# Designing a minibinder against a Flavobacteriaceae deoxyribose-phosphate aldolase

The target is a Flavobacteriaceae protein annotated as a deoxyribose-phosphate aldolase. The site spans helices, strands and loops, and mixes aromatic side chains with lysines and arginines. The binder has 65 residues in three helices.

Target sequence: MKSNIYILFLLVIIISCKTNNDSPPTAEYIVNKAIEVSGKDAFKHSNVSFTFRNKKYTSEGHCNHYIYSRVSRKPDTLIKDFYEPGKSFKRYINDSLFQVADTTAQKYAESINSVHYFVQLPYRLNDKAVNKTYIGLDTIKNKTYHQLQVTFDQKGGGTDFQDVYMYWFGKKDYKLDYLAYSFVVNGGGIRFREAYNERYIDSIRFVDYRNYKPKLDDIKLQNISKAFNNNQLELLSKIENKKIQVEKSKEKC

Starting binder: MPEWIRRYLIVQDFHSRVEKVMKERGWSQDATDEILSDFHDATEETDESLASIYRRFMAAVLARG

Predicted starting complex, target first:
Amino acid sequence: MKSNIYILFLLVIIISCKTNNDSPPTAEYIVNKAIEVSGKDAFKHSNVSFTFRNKKYTSEGHCNHYIYSRVSRKPDTLIKDFYEPGKSFKRYINDSLFQVADTTAQKYAESINSVHYFVQLPYRLNDKAVNKTYIGLDTIKNKTYHQLQVTFDQKGGGTDFQDVYMYWFGKKDYKLDYLAYSFVVNGGGIRFREAYNERYIDSIRFVDYRNYKPKLDDIKLQNISKAFNNNQLELLSKIENKKIQVEKSKEKC
Amino acid sequence: MPEWIRRYLIVQDFHSRVEKVMKERGWSQDATDEILSDFHDATEETDESLASIYRRFMAAVLARG
Repeated sequence: MKSNIYILFLLVIIISCKTNNDSPPTAEYIVNKAIEVSGKDAFKHSNVSFTFRNKKYTSEGHCNHYIYSRVSRKPDTLIKDFYEPGKSFKRYINDSLFQVADTTAQKYAESINSVHYFVQLPYRLNDKAVNKTYIGLDTIKNKTYHQLQVTFDQKGGGTDFQDVYMYWFGKKDYKLDYLAYSFVVNGGGIRFREAYNERYIDSIRFVDYRNYKPKLDDIKLQNISKAFNNNQLELLSKIENKKIQVEKSKEKC
Repeated sequence: MPEWIRRYLIVQDFHSRVEKVMKERGWSQDATDEILSDFHDATEETDESLASIYRRFMAAVLARG
């Protein structure tokens, strides 16, 4: 082999390789930036309350843990639920402790936890069970987004596959503006959520969501943002949190 | 996906579907809120599967006319 020929090929390869300094950000970096612009650690040292579907929810931030609550009002009945993850669930009916079977208490606690999980997005995307994968750039309307896929490892008891989440964070501002998911129940489905009604309360970003589904059954989760851009989704409902209040907790972090 | 996230999303899907039927059929908000409250209670208060609750309540919604 001729040395001069190899030198010329090596120079071309070296010149081409010198464009490799622009690696994409990691999924972890994108989520951490999203948390930063959405309120940093404010949930850890704040008491946050809101009304969702006729119930009052409260998150009490105690640095390394939370006390979640839900208050339900019925005629002559006031139900107060308190859920401390990893510790306890308690129900009070008209201010008296009410004994709840463990399996029922778990359902109440999980329902309460789910409401707070979605209000606290993107903060809870750093929970240990969350697997994040960077998909790449995507365009929704006039804006460029980092797209992430999120999955969870589940110990399966059936034939169901893991449900998949897609999240879109502004490329420059890192705001979580869209999410989508698939699910397998009653024939399955795909949903797409558009953030709107953005407001900042004590540095915490809160949004409501427009909830959409595909107009046609052949639209797949990986194509959902393109379908949205092409008006191929239909609005089903709005998912709104009302009467949001934020108060600093007394405990310092 | 943790089961509590999956359940939440299915509950929100039922809520969305009933709100759409409400608009199409001109139901009052009070009648709609009652059905959604009963559905939510069934998902938390019984051992019935979420898929079965969903089917049963959706059938009742559609049967109301």

All structures and binding changes here are computed, not measured in the lab. Each candidate is compared with the parent, meaning the best design so far.

## The helix 1 face and its flanks

Tyr8Leu with Glu45Leu in the binder produces far looser predicted binding than the parent. In the parent, Tyr8 lies against target Ser114, Val115 and Phe118, while Glu45 hydrogen-bonds to target Tyr108. The candidate cannot be placed on the target reliably, so its contacts are unknown and neither substitution can be singled out.

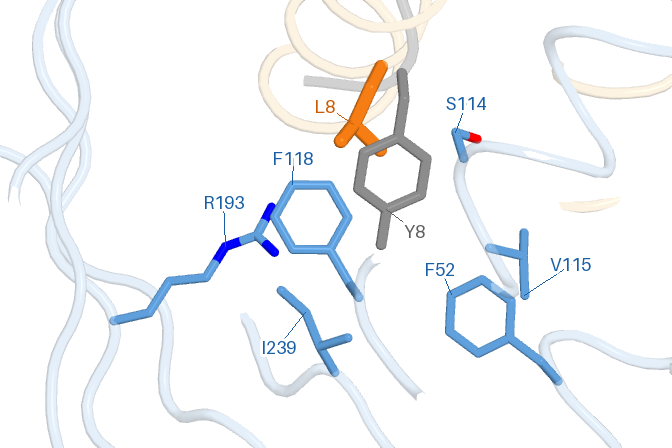
Tyr8Leu near target Ser114, Val115 and Phe118, with the old side chain gray, the new one orange and target residues blue. Only one of the repeated predictions is pictured each time, with dashes for its possible hydrogen bonds; a bond that most other predictions lack is treated as absent in the text.

Relative to the parent, Ala51Ser with Tyr54His makes the modelled interaction neither stronger nor weaker. Binder position 51 only grazes the target either way. His54 keeps the tyrosine's contact with target Asn186, hydrogen-bonds to it and reaches target Val185, without evident benefit.

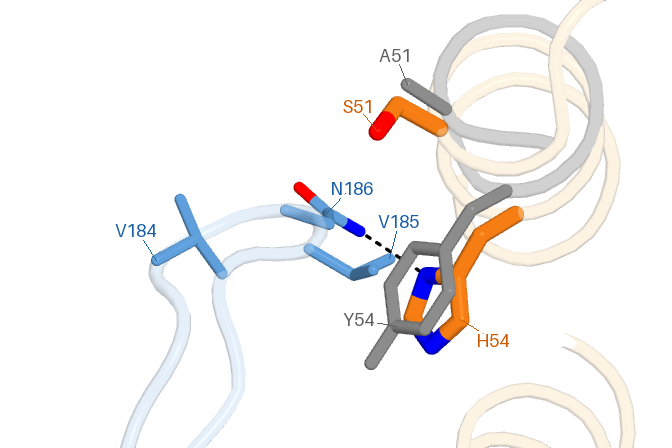
Ala51Ser and Tyr54His beside target Val184, Val185 and Asn186.

With Arg17Tyr and Glu19Ile, the binder is predicted to bind about as well as before. Arg17 has no steady partner, and Glu19 only brushes target Ser237 and Lys238. Neither replacement settles against the target, so little appears to be lost or gained.

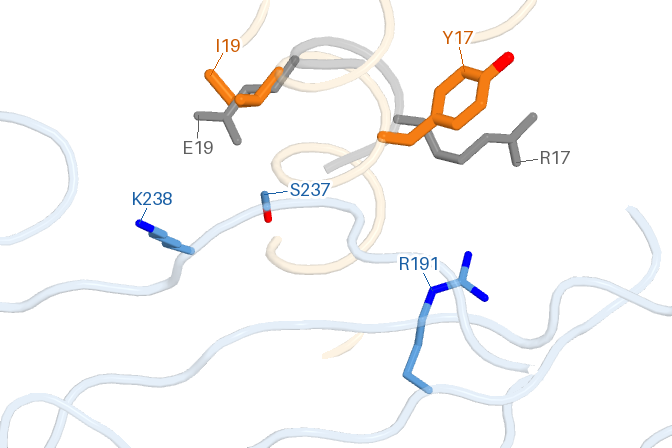
Arg17Tyr and Glu19Ile near target Arg191, Ser237 and Lys238.

## The middle of helix 1 and nearby surfaces

The Leu9Tyr/Asp13Tyr variant is expected to bind far less avidly than the parent. Tyr9 keeps the leucine's neighbours, target Phe118, Tyr165 and Tyr181. Tyr13 still touches target Phe183 and hydrogen-bonds to target Asn186, but merely rests against target Arg191, where the aspartate forms a salt bridge. The missing charge is a plausible cause, though crowding at position 9 could contribute.

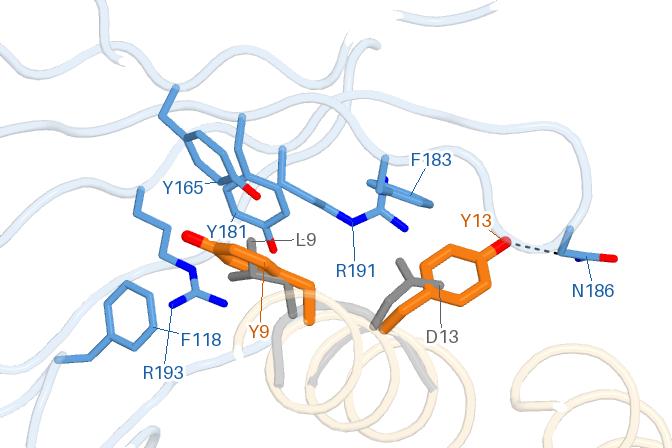
Leu9Tyr and Asp13Tyr among target Phe118, Tyr165, Tyr181, Phe183 and Arg191.

Arg55Ile gives predicted binding equivalent to the parent's. Both side chains only skim target Asn186, which suggests that this helix 3 position contributes little.

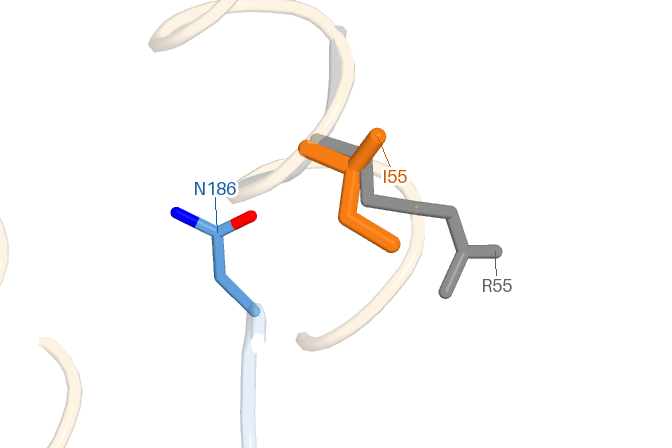
Arg55Ile next to target Asn186.

Together, Arg6Tyr and Asp13Tyr make the modelled interaction much weaker. Tyr6 sits more firmly on target Val185 than the arginine does, but Tyr13 again replaces the salt bridge to target Arg191 with simple packing. This second large drop with Asp13Tyr points toward position 13.

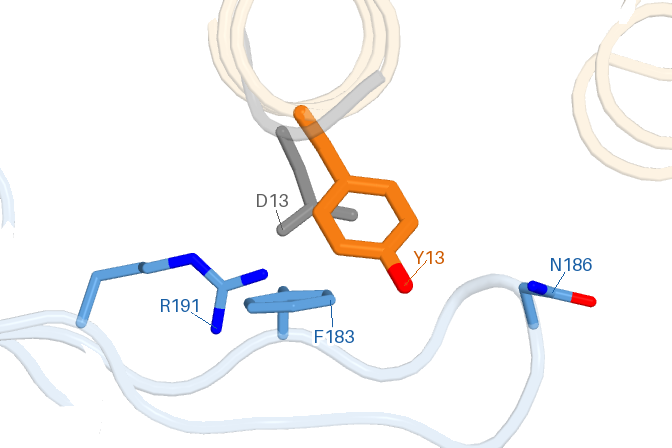
Asp13Tyr with target Phe183, Asn186 and Arg191.

As for Leu9Met with Gln12Val, the binder ends up with worse predicted binding. Met9 retains the aromatic contacts and extends to target Arg193. Val12 touches target Ile239 but cannot make the glutamine's hydrogen bond to target Arg53. Either that loss or methionine's greater flexibility could be responsible.

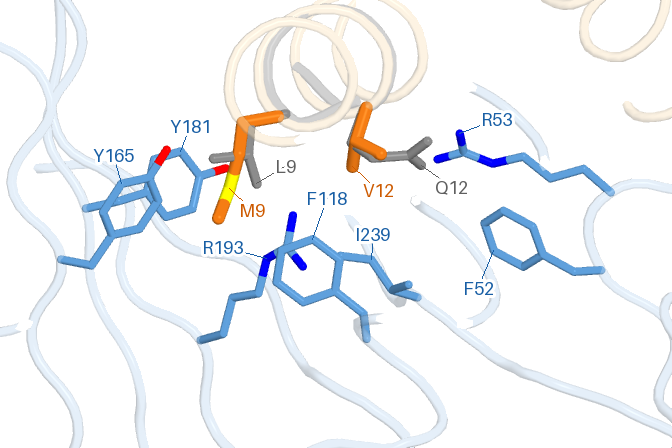
Leu9Met and Gln12Val near target Arg53, Phe118, Tyr165, Tyr181 and Ile239.

The Asp13Leu variant is predicted to bind much less avidly than the parent. Leucine keeps the contact with target Phe183 but loses the salt bridge to target Arg191, and binder Ser16 loses its hydrogen bond to target Ser237. This substitution isolates position 13. Leucine is close to aspartate in size, so the likely problem, as with tyrosine, is leaving the arginine without its acidic partner.

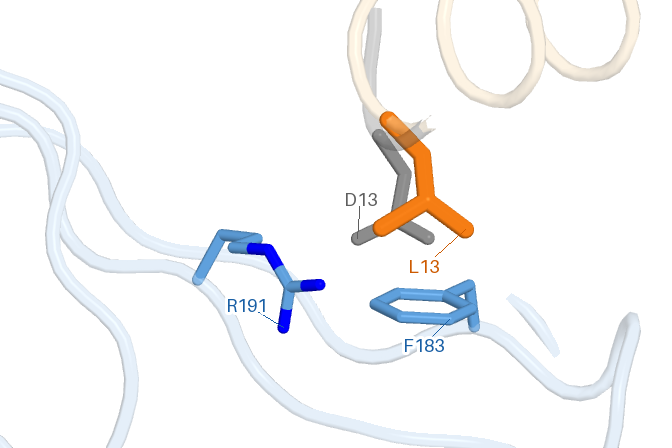
Asp13Leu beside target Phe183 and Arg191.

Arg6Ile leaves computed binding essentially level with the parent's. A glancing contact with target Val185 becomes one with target Asp163, so the position seems peripheral.

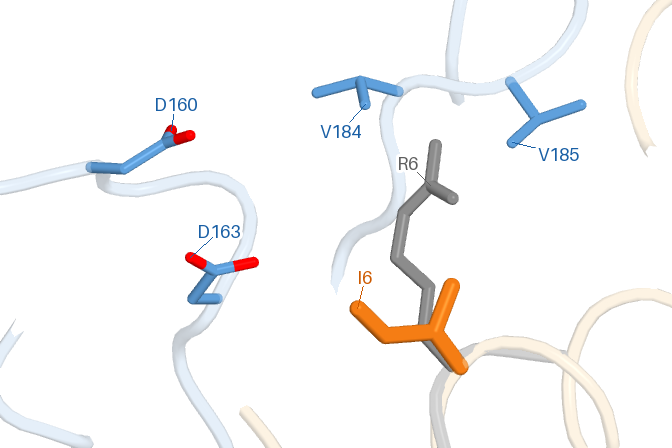
Arg6Ile near target Asp163 and Val185.

## Where helices 1 and 2 meet the target

Relative to the parent, Tyr8Gln with Glu44Tyr makes the predicted interaction far weaker. Gln8 hydrogen-bonds to target Ser114 but gives up target Val115 and Phe118. Tyr44 rests on target Ser111, losing the glutamate's hydrogen bond there, its salt bridge to target Arg70 and its contact with target Tyr108. Both nonpolar packing and charge pairing suffer, and their shares cannot be separated.

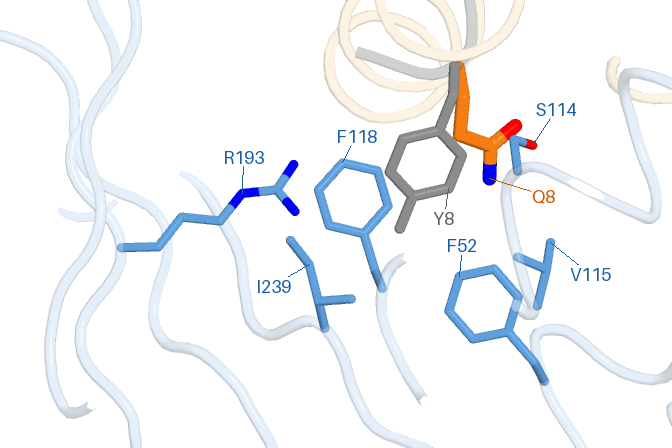
Tyr8Gln facing target Ser114, Val115 and Phe118.

With Tyr8Met and Asp41Ala, the binder is expected to bind about as well as before. Met8 still covers target Ser114 and Phe118, while Ala41 gives up the salt bridge to target Lys74. Apparently neither the ring nor that bridge is essential. Methionine's long, nonpolar chain may stand in for tyrosine, although the leucine and glutamine candidates carry other substitutions that cloud the comparison.

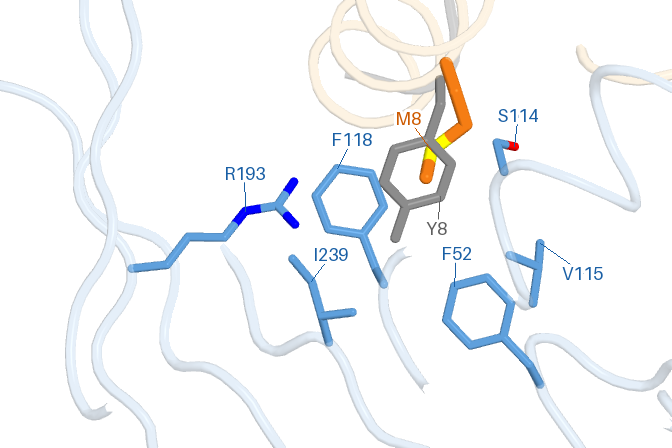
Tyr8Met facing target Ser114, Val115 and Phe118.

The Arg6Glu variant is predicted to bind about as well as the parent. Glu6 lies against target Val185, which the arginine only brushes. That even a charge reversal makes little difference supports a minor role for this position.

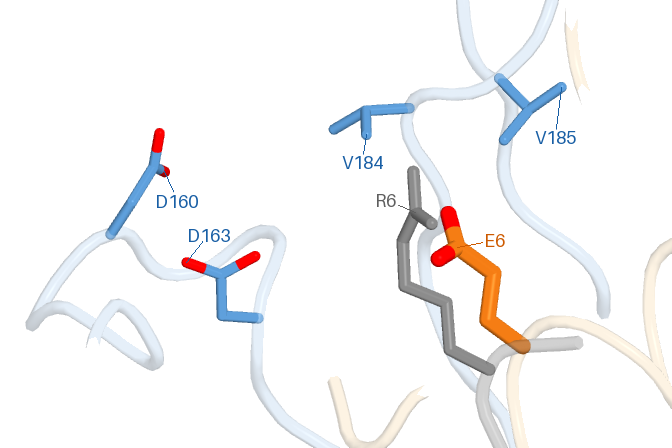
Arg6Glu near target Asp163 and Val185.

His15Leu with His40Gln produces tighter predicted binding than the parent. Leu15 drops the histidine's hydrogen bond to target Arg53 but stays packed against it. His40 only grazes target Lys55, Arg70 and Ser111, whereas Gln40 hydrogen-bonds to target Tyr57 and Ser111. Binder Asp41 also picks up a salt bridge to target Lys55. Glutamine's flexible amide may suit this polar patch, and leucine the arginine's hydrocarbon stem, but neither is tested alone. Both are carried forward in the new parent.

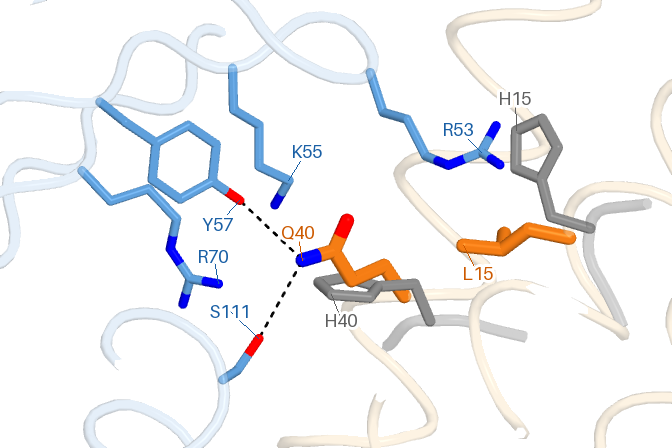
His15Leu and His40Gln with target Arg53, Lys55, Tyr57, Arg70 and Ser111.

Relative to this parent, Gln12Asn makes the modelled interaction neither stronger nor weaker. The shorter amide loses contact with target Phe52 but preserves the hydrogen bond to target Arg53. Alongside the valine candidate, this suggests that the bond matters more than chain length.

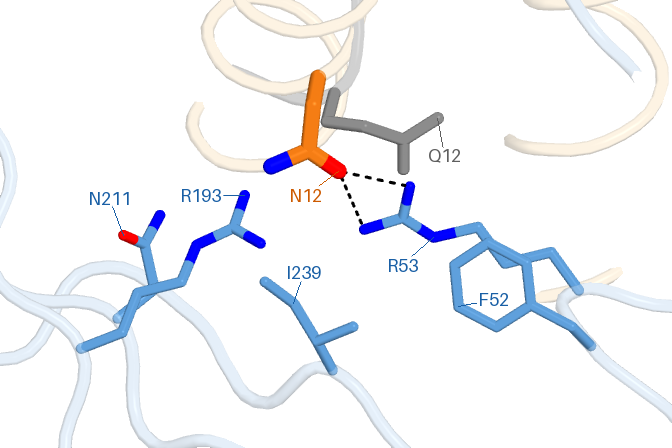
Gln12Asn near target Phe52 and Arg53.

## The binder's N-terminus and the target's basic edge

As for Met1Phe, the binder ends up with about the same predicted binding. Methionine touches target Asp163 and Tyr165, and phenylalanine keeps only the latter. A ring at this loose end brings no apparent advantage.

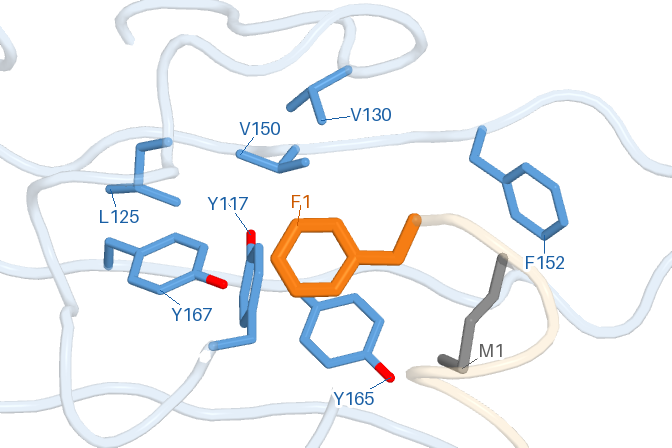
Met1Phe near target Tyr117, Phe152 and Tyr165.

The Leu15Tyr variant is expected to bind less avidly than the parent. Tyrosine lies against target Arg53 just as leucine does, and polar contacts even appear elsewhere, so the contacts do not explain the decline. The larger ring may simply fit less comfortably.

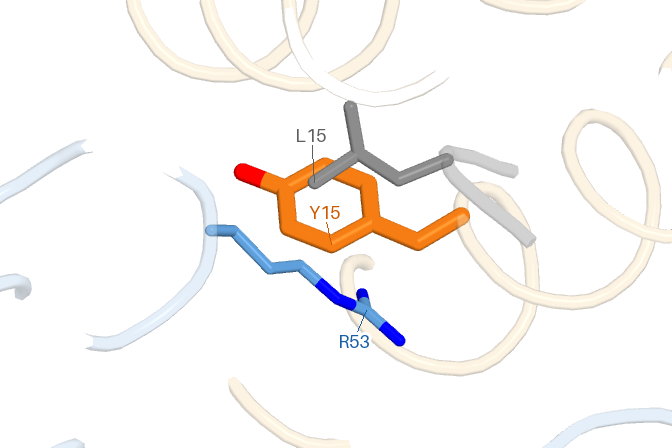
Leu15Tyr against target Arg53.

Ser37Asp produces tighter modelled binding than the parent. Serine scarcely reaches target Lys55, whereas aspartate forms a salt bridge with it, taking over from binder Asp41. Binder Arg6 also settles against target Phe161 and Asp163. The gain belongs to this one substitution, probably because it adds a well-placed negative charge to a basic surface. This candidate becomes the parent.

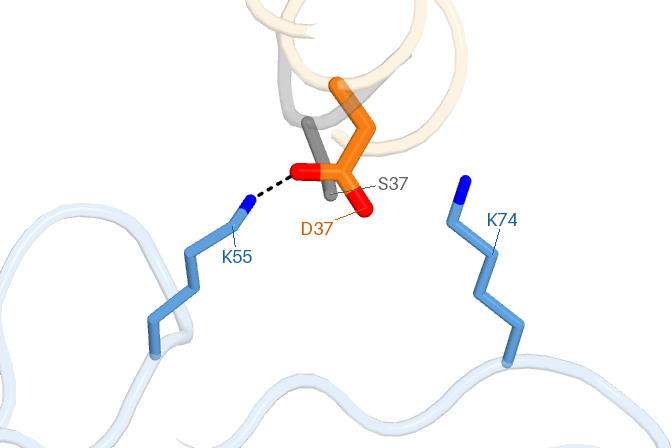
Ser37Asp near target Lys55 and Lys74.

Pro2Tyr with Thr43Ala makes the predicted interaction neither stronger nor weaker. Tyr2 keeps the proline's contact with target Phe152 but loses target Asp163. Binder position 43 remains at the fringe of target Lys107, and neither substitution is kept.

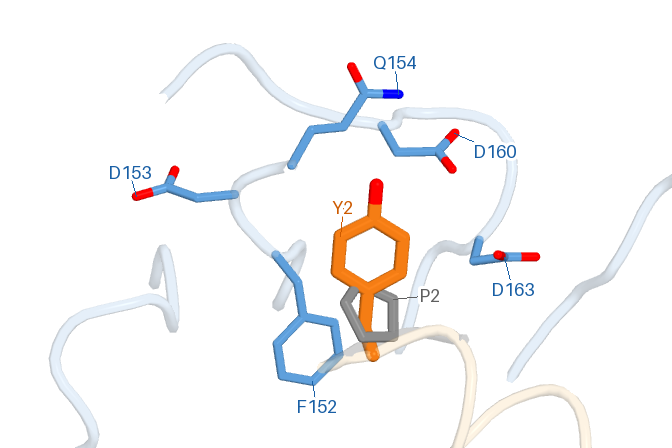
Pro2Tyr near target Phe152 and Asp163.

## The whole interface

The best design carries His15Leu, Ser37Asp and His40Gln. It is predicted to bind far better than the starting binder, and its interface is modelled with confidence.

Final binder: MPEWIRRYLIVQDFLSRVEKVMKERGWSQDATDEILDDFQDATEETDESLASIYRRFMAAVLARG

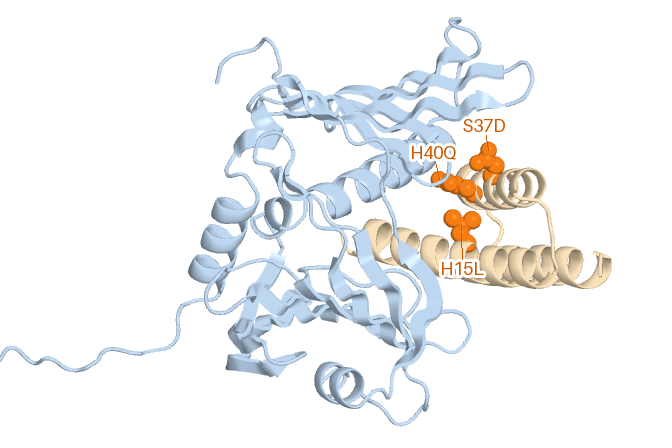
The final complex, with the target pale blue, the binder pale orange and the side chains that differ from the start as orange spheres.

## What the target wants from a binder

The predictions favor a nonpolar face on helix 1, with binder Trp4, Ile5, Tyr8 and Leu9 covering the patch around target Tyr117, Phe118, Tyr165 and Tyr181. Trp4 and Ile5 are never varied, so their role is inferred from contacts. Position 8 accepts tyrosine or methionine. Leucine is the safest choice at 9, though its alternatives appear only in pairs.

Beside that face, the clearest preference is for binder Asp13 opposite target Arg191, since every uncharged replacement tried comes with a large predicted loss. The models also favor an amide at 12 and leucine over tyrosine at 15, both against target Arg53.

Along helix 2, they favor acidic and polar side chains: Asp37 for target Lys55 and, with less direct evidence, Gln40 for target Ser111, Glu44 for target Arg70 and Glu45 for target Tyr108 and Arg91. Avoid trading these for hydrophobic residues. Not every salt bridge counts equally, as binder Asp41 appears dispensable in the starting design. Binder positions 1, 2, 6, 17, 19, 43, 51, 54 and 55 tolerate the substitutions tried, but extra bulk or hydrophobicity there brings no predicted gain.